The binder covers a patch of a GRAM domain-containing protein from Bacteroidota that takes in the N-terminal helix, the loop and strand after it, and part of the C-terminal tail. Nonpolar side chains lie there among charged ones and exposed backbone.

Target sequence: MNKYLEQLLEIEIIAKSEPASMLHADNKRCNGRLILSGKRLLFICNGNENPEIDIDLDTINALAHESQFVDHNILTINYLQYETARFTVIDYDSWEIAIEHQRMTPHISAPSFLN

The starting design is a three-helix minibinder of 64 residues: NNDESDMLYALSLTIPYIKKGAGGDKELSRAIIRGILDYIDSLPDMKSRREAAISFLLIFKALN

Here is the predicted structure of the unmutated complex.
Amino acid sequence: MNKYLEQLLEIEIIAKSEPASMLHADNKRCNGRLILSGKRLLFICNGNENPEIDIDLDTINALAHESQFVDHNILTINYLQYETARFTVIDYDSWEIAIEHQRMTPHISAPSFLN
Amino acid sequence: NNDESDMLYALSLTIPYIKKGAGGDKELSRAIIRGILDYIDSLPDMKSRREAAISFLLIFKALN
């Protein structure tokens, strides 16, 4: 297992993790995994130890569904003041629902029955 | 079909139970977590890893 994920598992609940591609400026892209916790959205390129991007959910301003000729499910995230991240995902709507659920849910300790 | 997502979710839920069962002993908790992660990494496919992670969750939940 990726070492960054091993450390994250000790402190955060992982709500969703799926294959995806991150789209960089100049149309460069890497294939990897998009991972959602209660605090963050992060992307790890295949073969890399460290995340390419780590987005604090509290800094997200907007989510957008984009579609290009061959990519019908582009998740575009506007965050911080002027930052944008773009991912080709399997299903935009499932990611939007998952991200918004985490953003609307207060950060909680592990449920009391777990302690 | 989200076997890896289910595995990671189950593991993330299990860790608080391990820490509770270890009674705050951080070295014991870390050894148990390391052993579980190493065992899961030894399994041949993601379906088996998912099933093991769910089984660990059920085991540690029942012990607490």

All structures and outcomes here come from computation, not from measurement. Residues belong to the binder unless marked as the target's.

## Candidate 1: E4D and Y17F

In helix 1, E4 forms a salt bridge with target R33, and Y17 rests on target L114. Judged against the starting design, E4D with Y17F confers no real change in predicted binding, and neither is kept. D4 retains the bridge and hydrogen-bonds to target S17, while F17 meets target F113 and L114. Both replacements probably preserve the chemistry that matters.

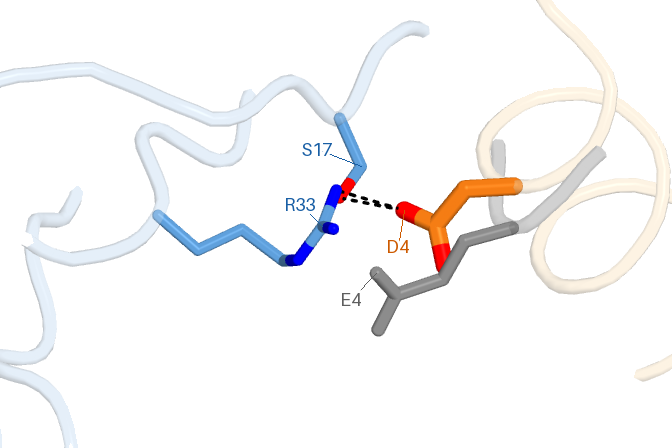
E4D beside target S17 and R33, with the old side chain gray, the new one orange and target residues blue. Here and below, any dashes link polar atoms that lie close in one sampled model; a bond that most other predictions lack is treated as absent in the text.

## Candidate 2: D41Y

D41, in helix 2, lies against target M1 and hydrogen-bonds to its backbone, close to the like charge of target E6. The D41Y variant is predicted to bind more loosely than the starting design. It has no reliable placement on the target; losing the hydrogen bond may outweigh any relief from repulsion.

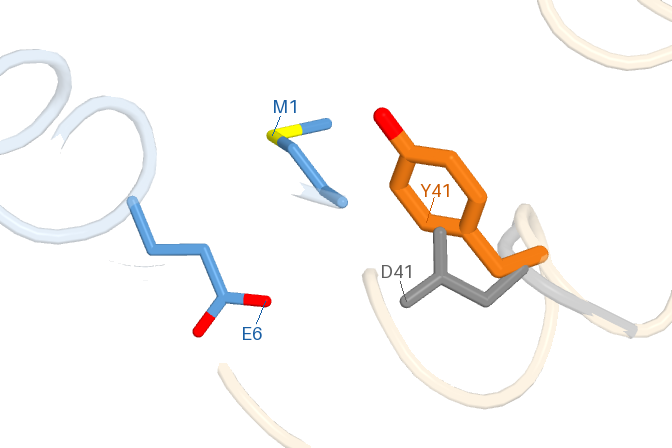
D41Y laid onto the earlier design's pose, with target M1 and E6.

## Candidate 3: E4S and Y9K

These helix 1 replacements remove the acid paired with target R33 and the ring lying on target I13. Their computed effect on binding is to reduce it. No dependable complex emerges, and either loss could be responsible.

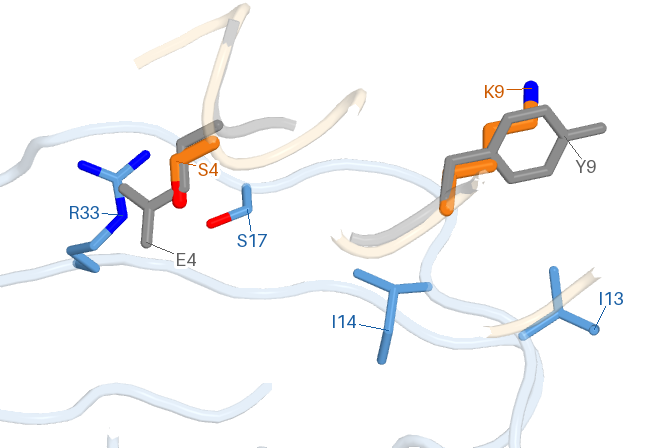
E4S and Y9K laid onto the earlier pose, with target I13, I14, S17 and R33.

## Candidate 4: N2T and E4P

N2, in the opening loop, only grazes target E18, while E4 pairs with target R33. Modelled binding strength with N2T and E4P is lower than for the starting design. The pose is uncertain. Proline cannot form the salt bridge, which is a plausible cause, though N2T may contribute.

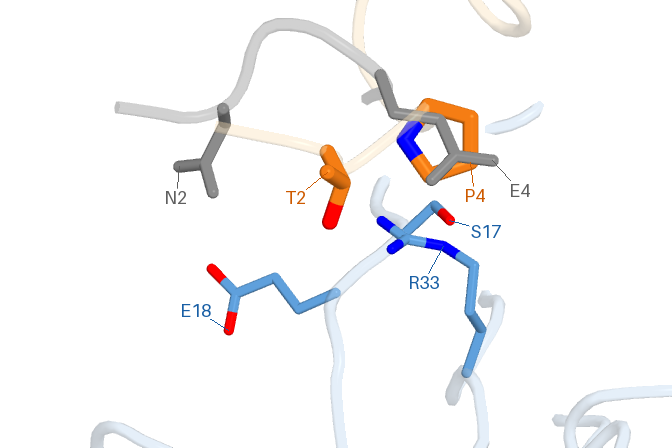
E4P and N2T laid onto the earlier pose, with target S17, E18 and R33.

## Candidate 5: L63E

L63, in helix 3, has no consistent contact with the target. After L63E, predicted affinity is reduced. The binder no longer docks convincingly, which the interface contacts do not explain.

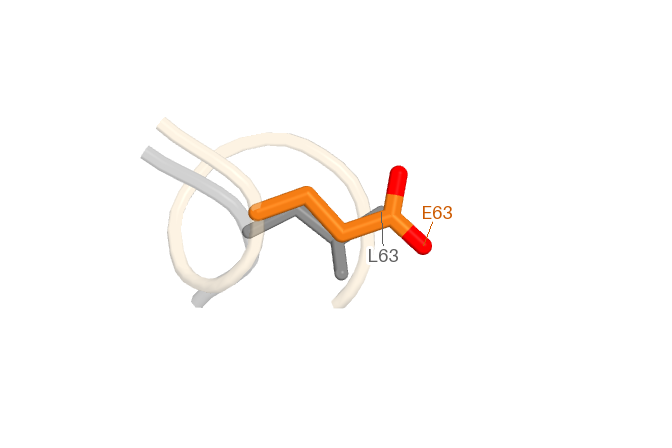
L63E, with no target residue near enough to draw.

## Candidate 6: L37F

L37, in helix 2, leans on target E6. With L37F, predicted binding improves, and this becomes the best design so far. The ring reaches target M1 and L9 as well as E6. Broader nonpolar packing on the target's helix probably outweighs the contacts lost elsewhere, between L8 and target M1 and between Y17 and target L114.

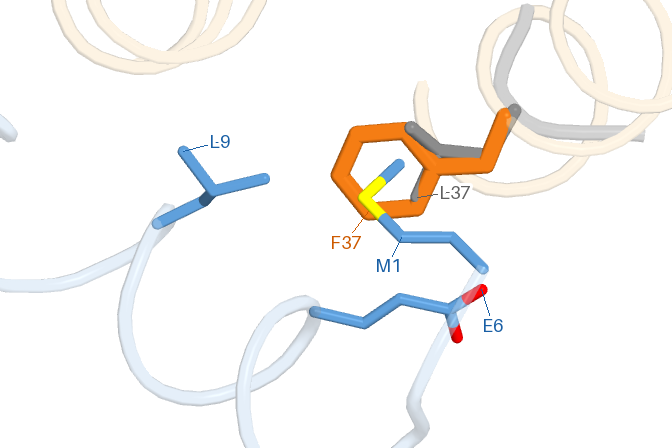
L37F with target M1, E6 and L9.

## Candidate 7: G35A

G35 sits in helix 2 without a lasting target contact. Judged against the best design so far, G35A leaves expected binding about the same and is not carried forward. Alanine also stays off the target, which may be why it matters little, although Y17 regains target L114.

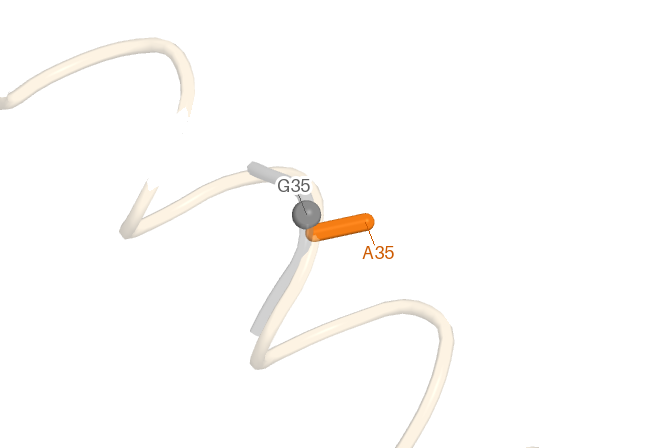
G35A, with no target residue close enough to show.

## Candidate 8: L13D

L13, in helix 1, nestles against target I13 and P111. The L13D variant is predicted to be far looser than the best design so far. Its position is unresolved, but an acid among these nonpolar side chains would likely shed water without gaining a partner.

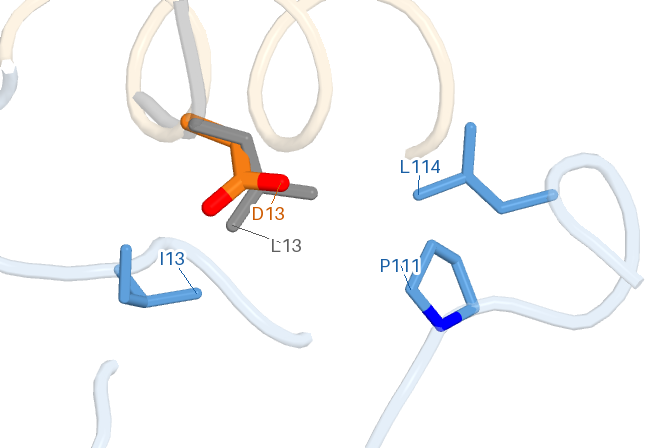
L13D laid onto the earlier pose, with target I13, P111 and L114.

## Candidate 9: S5L and K19H

In helix 1, S5 hydrogen-bonds to the backbone of target A15 and S17 and touches target K16, while K19 brushes target E10. What S5L and K19H do to predicted binding is reduce it sharply. There is no trustworthy pose. Leucine has no hydroxyl to offer the strand, a likely cost that cannot be separated from the effect of K19H.

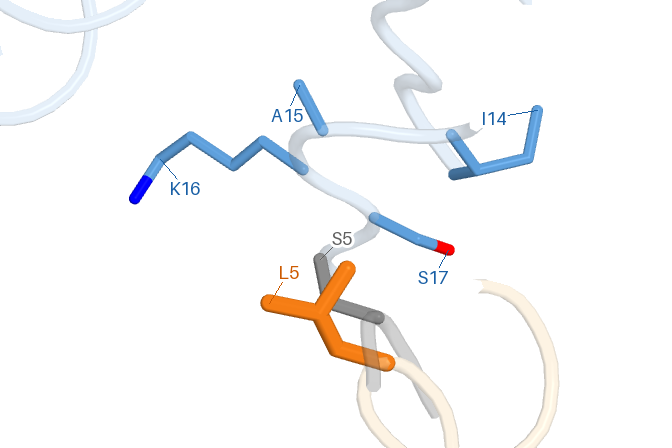
S5L with target I14, A15, K16 and S17.

## Candidate 10: S5T and L57M

S5 bonds to the target's strand backbone, and L57, in helix 3, contacts target L114. Computed binding strength with S5T and L57M is far higher than for the best design so far, and both are carried forward.

T5 keeps the contact with target K16 and the backbone bond to target S17, though not the one to target A15. E4 now also lies against target S17, while M57 has no steady partner on the target. Threonine may suit the strand by keeping a hydroxyl while adding a methyl group, but neither replacement can be credited alone.

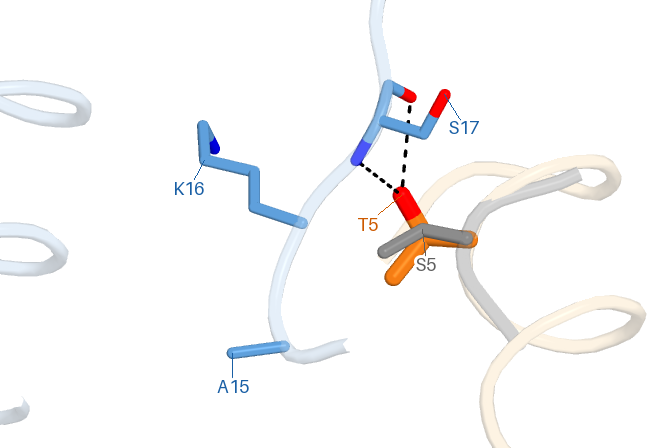
S5T with target A15, K16 and S17.

## Candidate 11: L11M

L11, in helix 1, presses against target L9. Predicted affinity after L11M is greatly reduced. Methionine still touches target L9, and M7 and L8 gain contact with target M1, so the contacts do not account for the drop. Leucine's branched, less flexible shape may simply fit better.

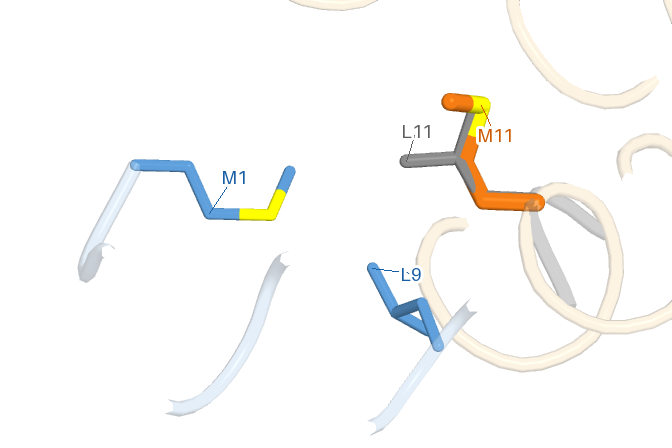
L11M with target M1 and L9.

## Candidate 12: P16M

P16, in helix 1, touches target A110, P111 and F113. With P16M, modelled binding improves, giving a new best design so far. M16 makes no stable target contact, and the pose shifts. Because proline interrupts a helix's backbone hydrogen bonding, the gain may come from a more regular helix that seats differently.

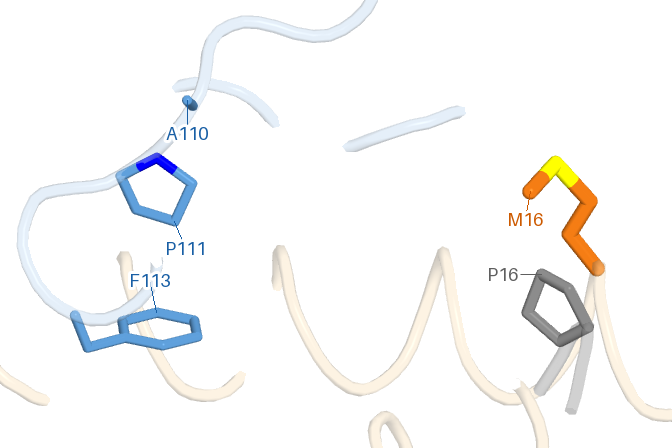
P16M with target A110, P111 and F113.

## Candidate 13: F37W

F37 spans target M1, E6 and L9 from helix 2. Judged against the best design so far, F37W confers much weaker predicted binding. No convincing bound arrangement is found; tryptophan's double ring is perhaps too large for a space that accommodates phenylalanine.

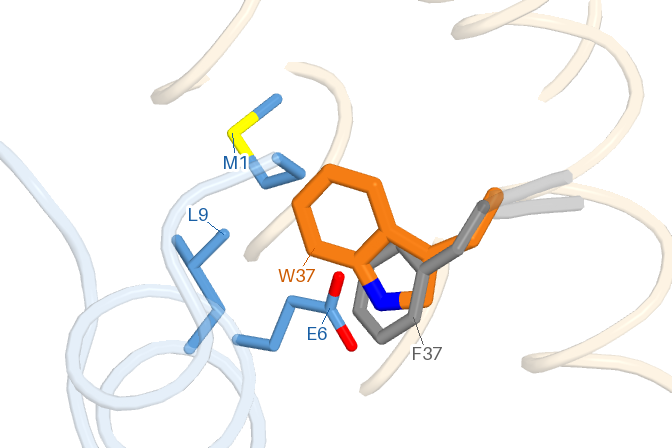
F37W with target M1, E6 and L9.

## Candidate 14: Y9R

Y9, in helix 1, now lies on target I13 and P111. The Y9R variant is expected to be looser than the best design so far. Arginine contacts target I14 instead, and S12 picks up target L9. A flexible, charged side chain probably covers this nonpolar spot less well than a ring.

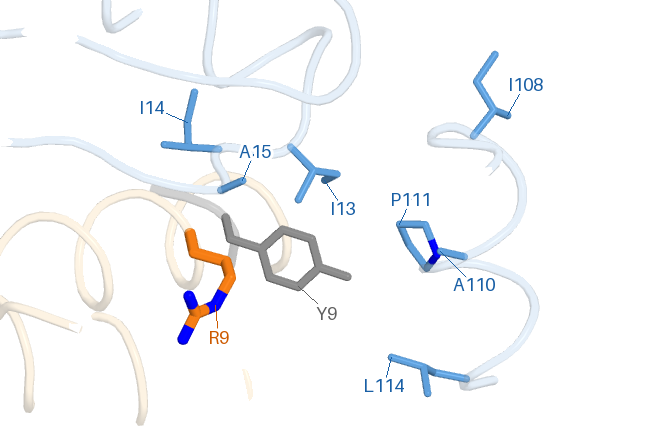
Y9R with target residues including I13, I14 and P111.

## Candidate 15: S12K

S12, midway along helix 1, touches target I13 and hydrogen-bonds to the backbone of target I14. The computed effect of S12K is a large loss of binding. The binder cannot be placed with confidence. Lysine is likely too long to reproduce serine's close approach to the backbone.

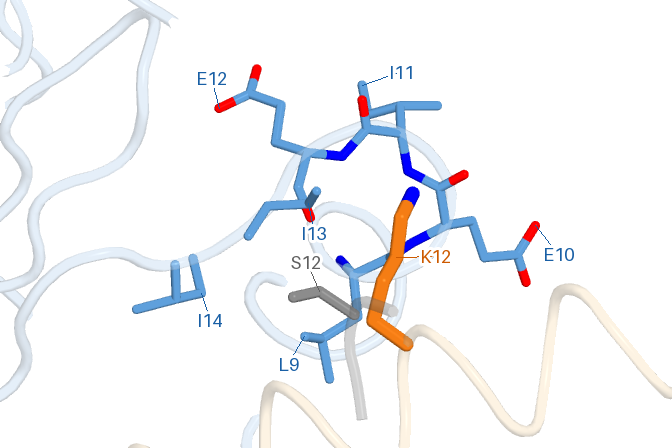
S12K with target residues L9 through I14.

## Candidate 16: Y9L

Y9L puts an aliphatic side chain in place of the ring on target I13 and P111. Predicted binding strength is lower than for the best design so far. Leucine meets target I14, P111 and F113, while N1 gains a hydrogen bond to target S112 and L13 a contact with target P111. Like arginine, however, leucine lets go of target I13, which suggests that covering this residue matters more than nonpolar character alone.

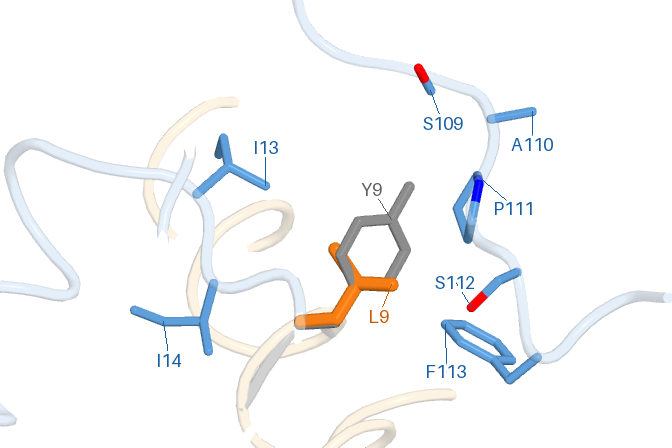
Y9L with target residues including I13, I14, P111 and F113.

## Candidate 17: E4K and R50M

E4 hydrogen-bonds to target S17 and pairs with target R33, while R50, in helix 3, rests on target F113. After E4K and R50M, expected affinity is much reduced. The pose is unreliable. A positive charge facing target R33 probably turns attraction into repulsion, though R50M may share the blame.

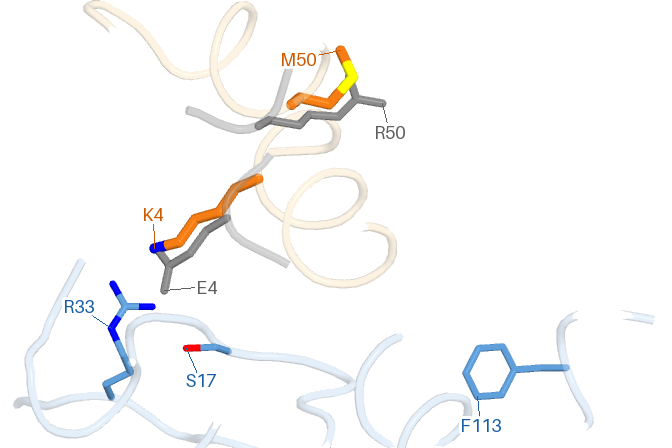
E4K and R50M with target S17, R33 and F113.

## Candidate 18: F37H

F37H substitutes a smaller, more polar ring for the one covering target M1, E6 and L9. Here predicted binding worsens greatly. Histidine keeps only target E6, and D41 stops packing against target M1. M7 and L8 do gain target M1, and N2 hydrogen-bonds to target E18, but these apparently cannot replace phenylalanine's nonpolar coverage.

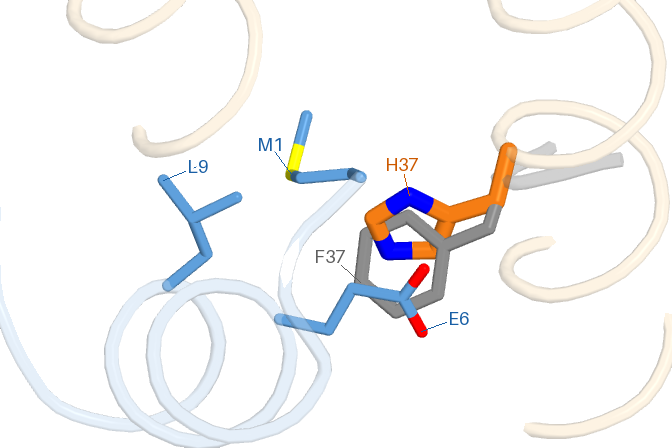
F37H with target M1, E6 and L9.

## Candidate 19: L8Y

L8, in helix 1, sits among target L5, L9 and I14. Judged against the best design so far, L8Y confers diminished predicted binding. Tyrosine keeps those partners and adds target M1 and S17, and N2 hydrogen-bonds to target E18. The added contacts do not explain the loss; a bulky ring with a polar tip may fit this nonpolar cluster less comfortably.

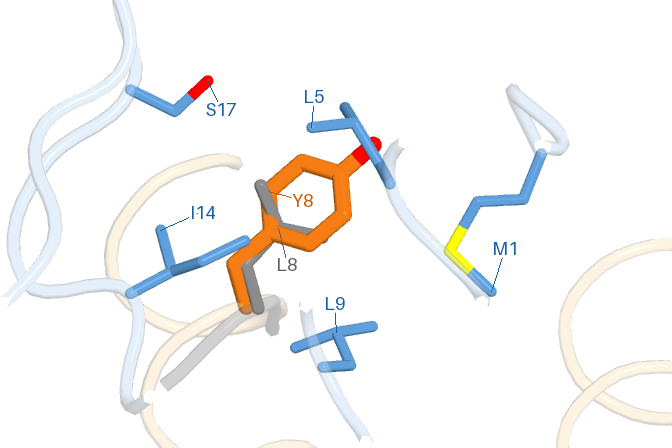
L8Y with target M1, L5, L9, I14 and S17.

## The resulting design

The best design overall is candidate 12, which carries S5T, P16M, L37F and L57M. It is predicted to bind far better than the starting design, and its interface is modelled with confidence.

Final sequence: NNDETDMLYALSLTIMYIKKGAGGDKELSRAIIRGIFDYIDSLPDMKSRREAAISFMLIFKALN

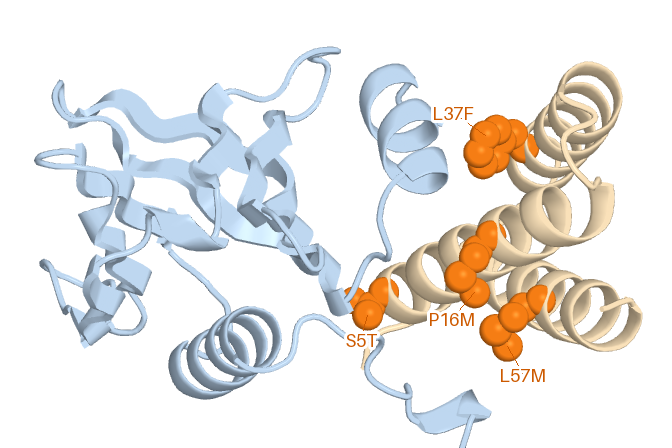
The whole final complex, with the target pale blue, the binder pale orange and side chains that differ from the start as orange spheres.

## What this target wants

Helix 1 carries most of the interface. The predictions favor leucines at positions 8 and 11 against the nonpolar cluster around target L9, and tyrosine at 9 over target I13. They also point to small hydroxyl-bearing residues where the binder approaches target backbone: threonine at 5 and serine at 12. An acid at 4, facing target R33, appears preferred, although every replacement there comes paired with another. Methionine is favored over proline at 16, apparently for an indirect reason.

On helix 2, the predictions favor phenylalanine at 37 over leucine, tryptophan and histidine, and aspartate over tyrosine at 41, beside target M1. The final model also has salt bridges from K19 to target E10 and from R34 to target E6, with D6, R50, I54 and M57 gathered on target F113, though no candidate isolates the value of these contacts.

The predictions argue against an acid at 13 or 63, a long charged side chain at 9 or 12, methionine at 11, and extra bulk at 8 or beyond phenylalanine at 37. Added contacts alone are a poor guide on this surface, where the favored side chains appear to be those that match each site in size, shape and polarity.